# Side-chain preferences of a nanobody designed against a bacterial plasmid stabilization protein

Target, a bacterial plasmid stabilization system protein: MYKIEVTKAFQEDIGRLDRKVARLVLDKAEWIAEHPEAARFPLRHMPEDLRGLHKYRAGDYRMFFWIAHERQHMVLYRVLHRSEAYRQLGL

Starting nanobody: EVQLVESGGGLVQAGGSLRLSCAASGSDGDFILMRWYRQAPGKQRELVASIFSFGATFYVDSVKGRFTISRDNAENTLYLQMNSLKPEDTAVYYCWDYDGGGSGDSYWGQGTQVTVSS

Computed backbone of the complex, before any changes:
């Protein structure tokens, strides 16, 4: 299993979620860390500071993360409601 | 309903160490996210550290490298190891457990006082 790291933004985002949604998000993050090859296609046309960012669907929410295969790490960036994800990130 | 009881606070000289404990009772065992917060007199309660069910941790910059958050899943107990304590760390320390409300209105302990003398 890849090591999971979290950003300040992610730990703030997760704390605002309903418990069922938070459980769903964390379970999906763990699954990706156990199956990192499933994160095959990073988002296109991202700004330089977000290059390589992946998106994963968790109900009405979107989990954003990077995969660093050489370090065997997964970095959780944000978890946003789909409408907020569009507004903040154009996704 | 979960009840959280902090212990391990006390008076310590600058440079010293303390280990805080937070015993959880009434838990259904579904651990998601727990945190330590602290509140100095006349200041707002502030985040210190977080730990997730999958073991990832987060620390605010002022404690990074000095404090270590950990959890004993079998005992439902959260810990904060505090090393290299400074007078600025003087505060009431609170344990926090996720309830899904998202605003810090979750399960809170009563707090334990940490006083660091110069």
């Amino acid at each position: 299993m890849y090591k999971i790291e979290v950003t300040k933004a992610f730990q703030e985002d997760i704390g605002r979620l309903d418990r069922k949604v938070a459980r769903l998000v964390l379970d999906k993050a763990e699954w990706i860390a156990e199956h990192p090859e499933a994160a095959r296609f990073p988002l296109r046309h991202m700004p330089e500071d977000l290059r390589g960012l992946h998106k994963y669907r968790a109900g009405d929410y979107r989990m954003f993360f990077w995969i660093a295969h050489e370090r065997q790490h997964m970095v959780l960036y944000r978890v946003l409601h789909r409408s907020e994800a569009y507004r903040q990130l154009g996704l | 309903e979960v009840q959280l009881v902090e212990s391990g606070g006390g008076l310590v000289q600058a440079g010293g160490s303390l280990r805080l404990s937070c015993a959880a009772s009434g838990s259904d065992g579904d651990f998601i996210l727990m945190r330590w917060y602290r509140q100095a007199p006349g200041k707002q309660r502030e985040l210190v550290a977080s730990i997730f069910s999958f073991g990832a941790t987060f620390y605010v910059d002022s404690v990074k490298g000095r404090f270590t958050i950990s959890r004993d899943n079998a005992e439902n107990t959260l810990y904060l190891q505090m090393n290299s304590l400074k007078p600025e760390d003087t505060a009431v320390y609170y344990c926090w457990d996720y309830d899904g409300g998202g605003s810090g209105d979750s399960y809170w302990g009563q707090g334990t006082q940490v006083t660091v003398s110069s």

The site on the target comprises a strand bearing I4 and V6, helical residues from K8 to G15, a loop at L17 and D18, and a helical face from R19 to E30. The binder's CDR2 covers the strand and neighbouring helical surfaces, while CDR1 and CDR3 meet around target R19. Numbering is sequential along each chain, without an antibody scheme.

All structures and outcomes here come from computational prediction of the interface rather than measurement. Every swap is in the binder, and each mutant is compared with its parent, the best design so far.

## 1. I32E+R35Y

Binder I32 lies against target R19, A22 and R23, and binder R35 hydrogen-bonds to target Q11. One would expect I32E+R35Y to bind far more weakly than the parent. No reliable complex emerges. Charge may suit position 32 poorly, but neither swap is isolated.

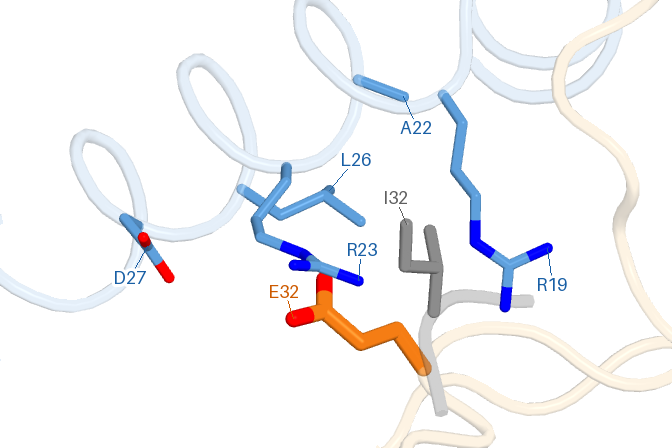
I32E, with the old side chain gray, the new one orange, and target residues including R19, A22 and R23 blue. These views use one predicted model apiece and draw its polar contacts as dashes; the description keeps to bonds found in a majority of the models.

## 2. F58H

Binder F58 rests on target T7, K8 and Q11. F58H is predicted to strongly disfavor binding. The mutant cannot be placed with confidence. Since histidine retains a ring, its greater polarity is a plausible cause.

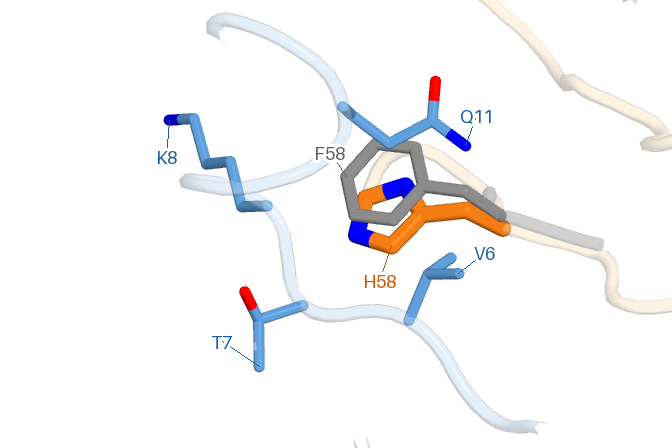
F58H beside target V6, T7, K8 and Q11.

## 3. F54S

Binder F54 covers target I4, L26 and E30. F54S sharply lowers predicted affinity. The binding geometry becomes uncertain, probably because serine is too small and polar for this largely hydrophobic patch.

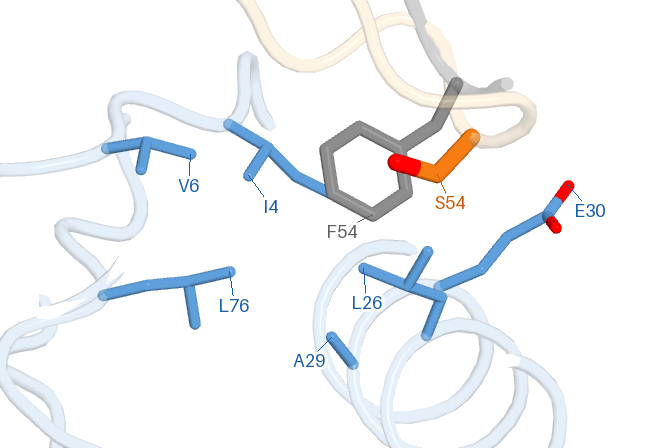
F54S near target I4, L26 and E30.

## 4. F54S+Y98V

This mutant alters the same contact along with binder Y98, which lies along target I14, G15, L17, R19 and A22. With F54S+Y98V, the modelled binder appears to bind far less tightly. No dependable pose results, and because F54S does this alone, valine's effect remains unknown.

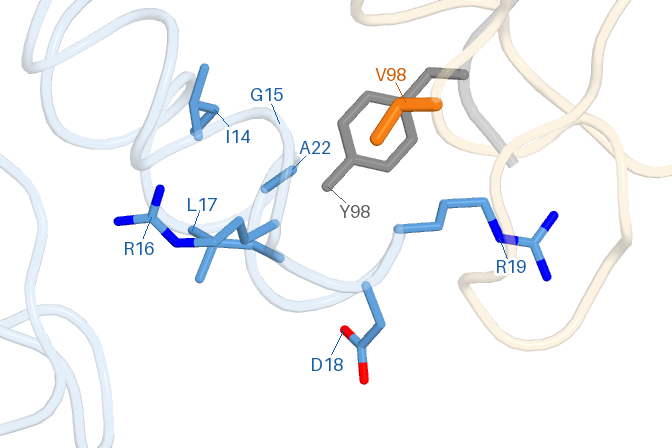
Y98V beside target I14, G15, L17, R19 and A22.

## 5. R35T+F54I

Binder R35 bonds to the side chain and backbone of target Q11, while binder F54 meets target I4, L26 and E30. One would expect R35T+F54I to bind more tightly, and it becomes the parent.

I54 keeps the same partners, whereas T35 only grazes target Q11. Binder A56 now reaches target I4, and binder D99 forms a salt bridge with target R19, although binder F58 leaves target Q11. The patch apparently accepts hydrophobic bulk without a ring, but credit belongs to the pair.

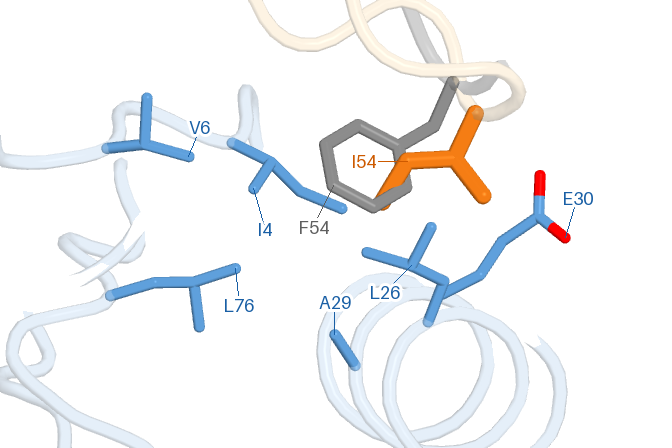
F54I against target I4, L26 and E30.

## 6. D30N+S50R

Binder D30 now forms salt bridges with target R19 and R23, and binder S50 skims target Q11. D30N+S50R strongly disfavors binding in the prediction. R50 hydrogen-bonds to target Q11, but N30 retains only a faint contact with target R23. Lost charge pairing may outweigh the new bonds, or arginine may crowd its surroundings.

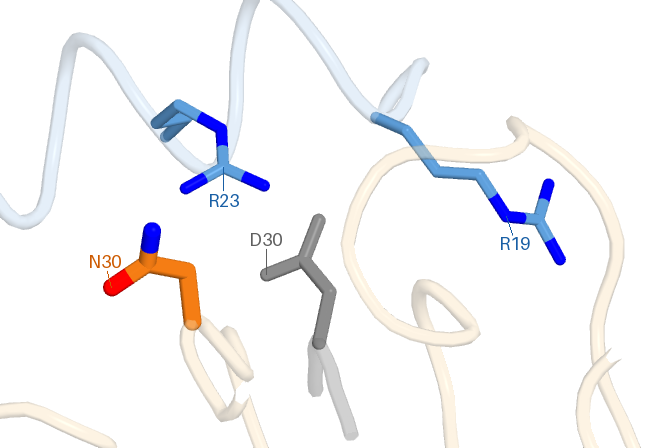
D30N near target R19 and R23.

## 7. Y98F

Binder Y98 touches target G15 and hydrogen-bonds to the target backbone at L17 and R19. Y98F raises computed affinity and is carried forward. F98 lies against target G15, R19 and A22, bonding to R19 through its own backbone. Removing the hydroxyl may let the ring settle better while avoiding the cost of burying a polar group.

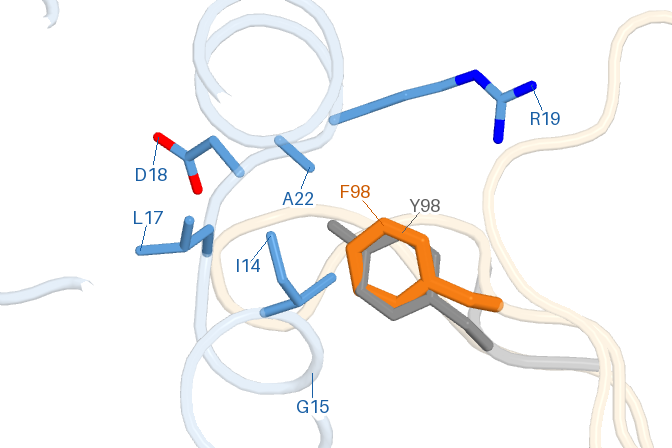
Y98F beside target G15, L17, R19 and A22.

## 8. F52W+F58T

Binder F52 nestles among target V6, F10, Q11, I14 and L26, and binder F58 covers target V6, T7 and K8. With F52W+F58T, the binder is predicted to hold far less tightly. W52 keeps its neighbours, but T58 scarcely reaches the target. Lost packing at 58 is a likely contributor, though tryptophan may also fit poorly.

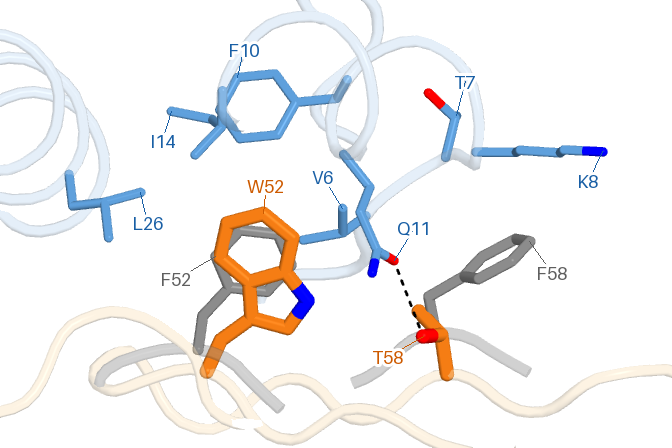
F52W+F58T among target V6, K8, F10, Q11, I14 and L26.

## 9. F58R+G100L

Binder F58 sits on target V6, T7 and K8, while binder G100 brushes target L17, D18 and R19. One would expect F58R+G100L to bind more weakly. R58 adds hydrogen bonds to target V6 and Q11, yet binder F98 and G101 lose backbone bonds to the target. Replacing the flexible glycine with leucine may shift CDR3.

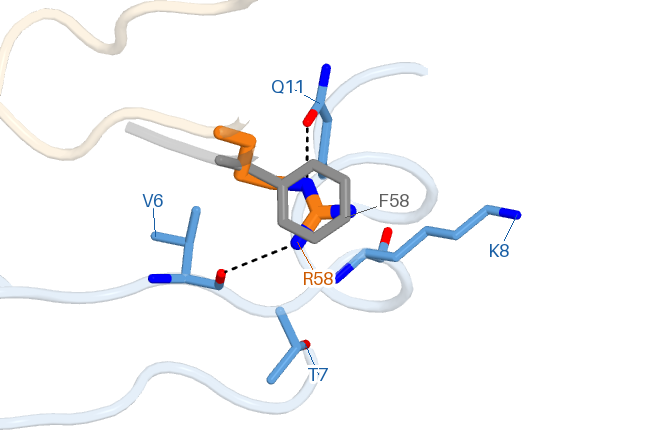
F58R beside target V6, T7, K8 and Q11.

## 10. F31Q+G101F

Binder F31 and G101 bond through their backbones to target R23 and L17, respectively. F31Q+G101F disfavors modelled binding. Neither new residue holds a stable contact, suggesting that side-chain identity can matter through loop shape even where the backbone makes the bond.

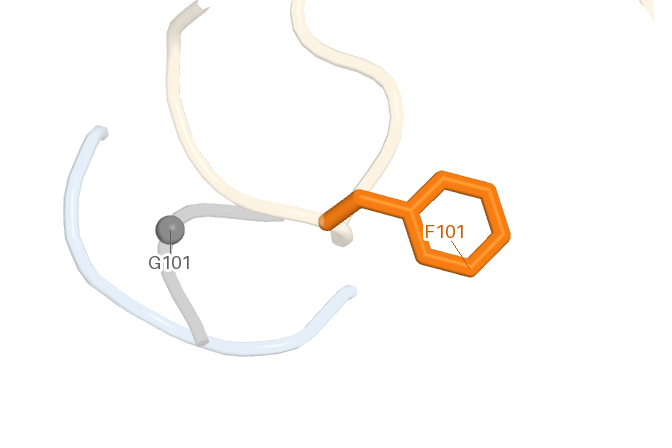
G101F, with the old binder laid onto the new pose and no target residue close enough to draw.

## 11. F58L+G100R

Binder F58 contacts target V6, T7 and K8, and binder G100 lies lightly against the target's L17 to R19 stretch. F58L+G100R raises predicted affinity, making this mutant the parent.

L58 keeps the ring's partners and adds target Q11, while the R100 backbone bonds to target R19. Binder T35 and framework Y37 replace S50 in bonding to target Q11, and binder D30 loses its salt bridge to target R23. Leucine may allow a better fit around Q11, although its share is not isolated.

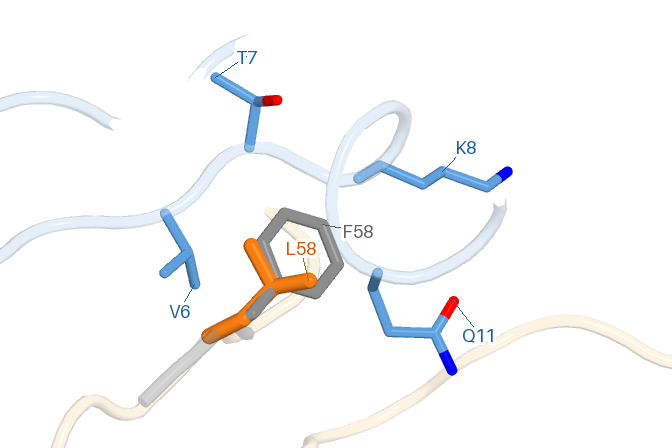
F58L against target V6, T7, K8 and Q11.

## 12. G29A

Binder G29 makes only glancing contact with target R19. With G29A, the modelled binder appears to bind about as tightly, so the parent stays. Alanine's contact is equally marginal, consistent with a peripheral position that has room for a methyl group.

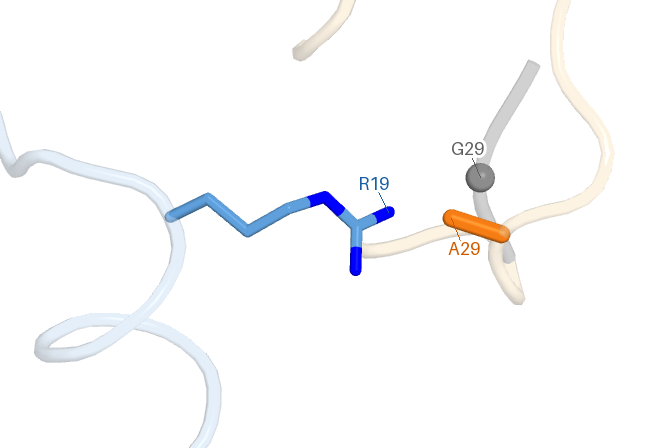
G29A near target R19.

## 13. L58M+R100I

Binder L58 covers target V6, T7, K8 and Q11, and the backbone of binder R100 bonds to target R19. One would expect weaker binding from L58M+R100I. M58 preserves leucine's contacts, but I100 makes no lasting ones, and binder Y37 loses its bond to target Q11. Methionine's flexibility or isoleucine's branching near the backbone could be responsible.

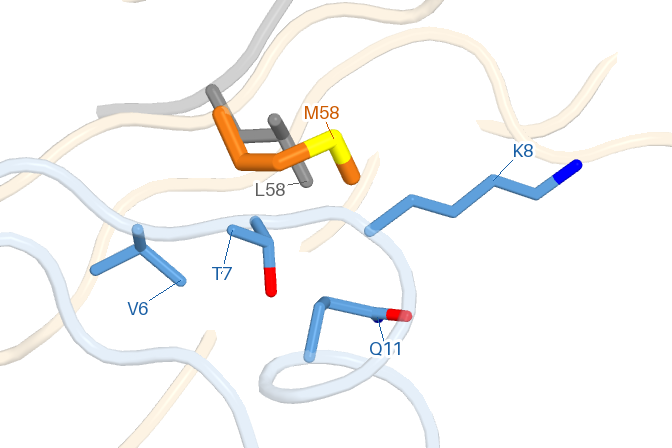
L58M beside target V6, T7, K8 and Q11.

## 14. G29Q+L58N

Binder G29 hardly meets target R19, whereas binder L58 lies across target V6, T7, K8 and Q11. G29Q+L58N is computed to disfavor binding. Q29 and N58 hydrogen-bond to target R19 and Q11, respectively, but leucine's packing disappears, as do the bonds from binder T35 and Y37. The new polar contacts seem insufficient compensation.

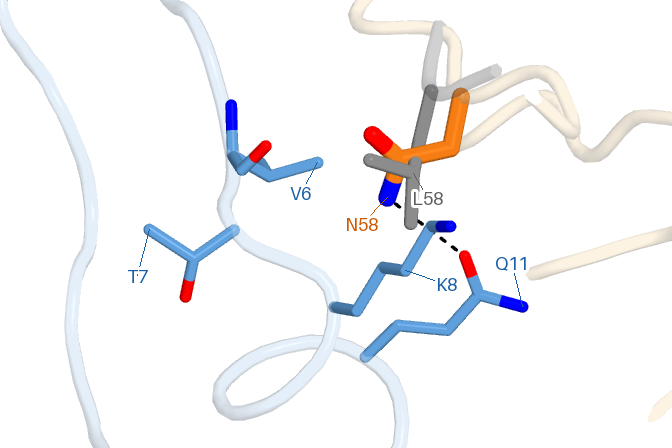
L58N near target V6, T7, K8 and Q11.

## 15. R100Y

Binder R100 engages target R19 through its own backbone. R100Y leaves predicted affinity essentially unchanged and is not retained. Tyrosine finds no steady partner, while binder D99 gains a salt bridge to target R19, perhaps offsetting the lost bond.

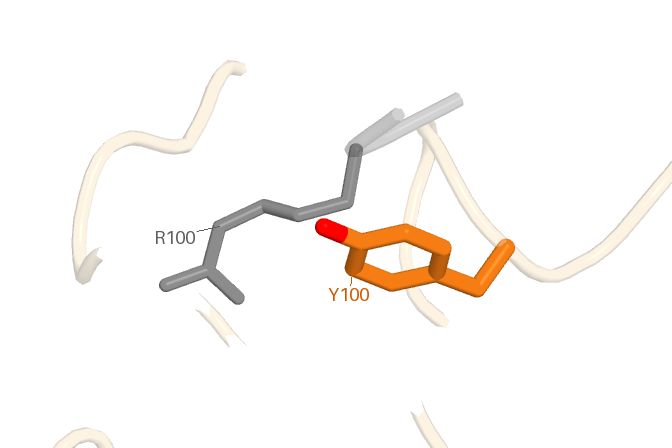
R100Y, with the old binder laid onto the new pose and no target residue near enough to show.

## 16. R100H

The backbone bond from binder R100 to target R19 is again the starting point. With R100H, the binder appears to hold about as tightly in the model, and arginine stays. H100 bonds to the backbone of target G15, and binder D99 pairs with target R19. Arginine itself therefore seems dispensable.

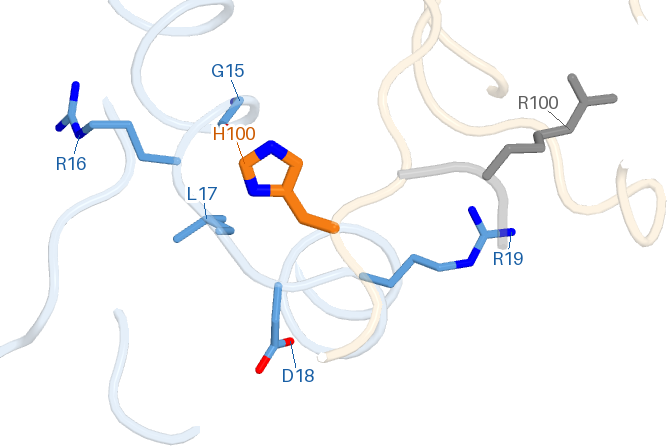
R100H beside target residues G15 to R19.

## 17. L33Y+F52G

Binder L33 and F52 both touch target Q11 and I14, with F52 also reaching target V6, F10 and L26. One would expect L33Y+F52G to bind far more weakly. No trustworthy arrangement is found. Glycine probably leaves a central cavity, although the larger tyrosine could also interfere.

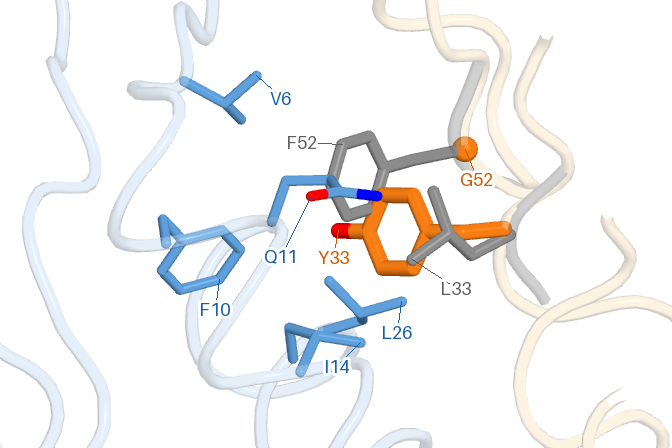
L33Y+F52G laid onto the parent's pose, with target V6, F10, Q11, I14 and L26.

## 18. I54P+D99N

Binder I54 rests on target I4, L26 and E30, while binder D99 only skirts target D18 and R19. I54P+D99N is predicted to disfavor binding severely. The pose is too uncertain for contacts to explain why, but proline may distort CDR2, and asparagine removes a charge near target R19.

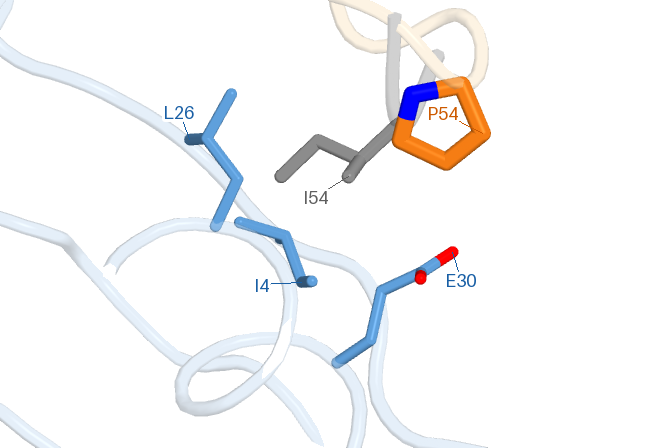
I54P laid onto the parent's pose, with target I4, L26 and E30.

## 19. D30W+L58T

Binder D30 now merely brushes target R19, and binder L58 spans target V6, T7, K8 and Q11. D30W+L58T greatly lowers expected affinity. The complex is not reliably defined. Threonine may be too short and polar, as suspected in mutant 8, but both mutants also introduce a tryptophan.

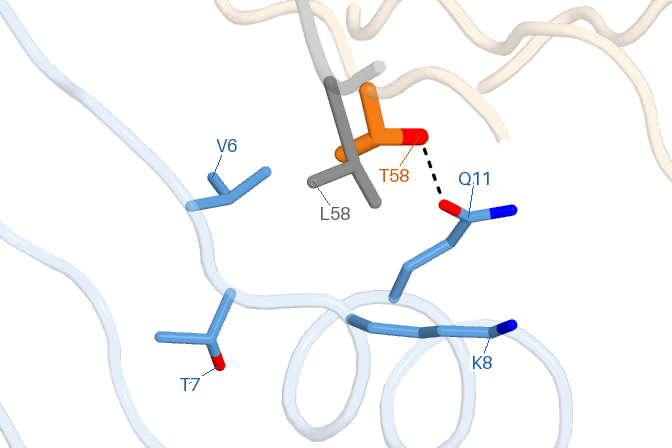
L58T beside target V6, T7, K8 and Q11.

## What the predictions favor

The best design is mutant 11, carrying R35T+F54I+F58L+Y98F+G100R. Its interface is confidently modelled, and it is predicted to bind far better than the starting nanobody.

Final sequence: EVQLVESGGGLVQAGGSLRLSCAASGSDGDFILMTWYRQAPGKQRELVASIFSIGATLYVDSVKGRFTISRDNAENTLYLQMNSLKPEDTAVYYCWDFDRGGSGDSYWGQGTQVTVSS

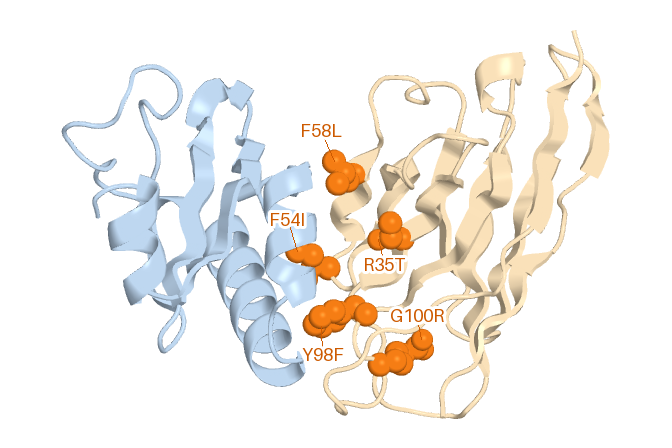
The final complex, with the target pale blue, the binder pale orange and side chains that differ from the start as orange spheres.

The predictions favor a hydrophobic CDR2 face, with binder F52 among target V6, F10, I14 and L26, isoleucine at 54 against target I4 and L26, and leucine at 58 across target V6 to K8. In CDR3, phenylalanine is preferred to tyrosine at 98, where it joins binder I32 against target R19 and A22. Binder T35 and Y37 supply hydrogen bonds to target Q11. Position 29 tolerates alanine, and position 100 accepts arginine, tyrosine or histidine.

The clearest choices to avoid are serine at 54 and histidine at 58. Paired swaps also caution, less decisively, against charge at 32, resizing F52, proline at 54, other polar residues at 58 and bulk at 101. On this target, the predictions favor preserving well-fitted nonpolar packing over adding hydrogen bonds.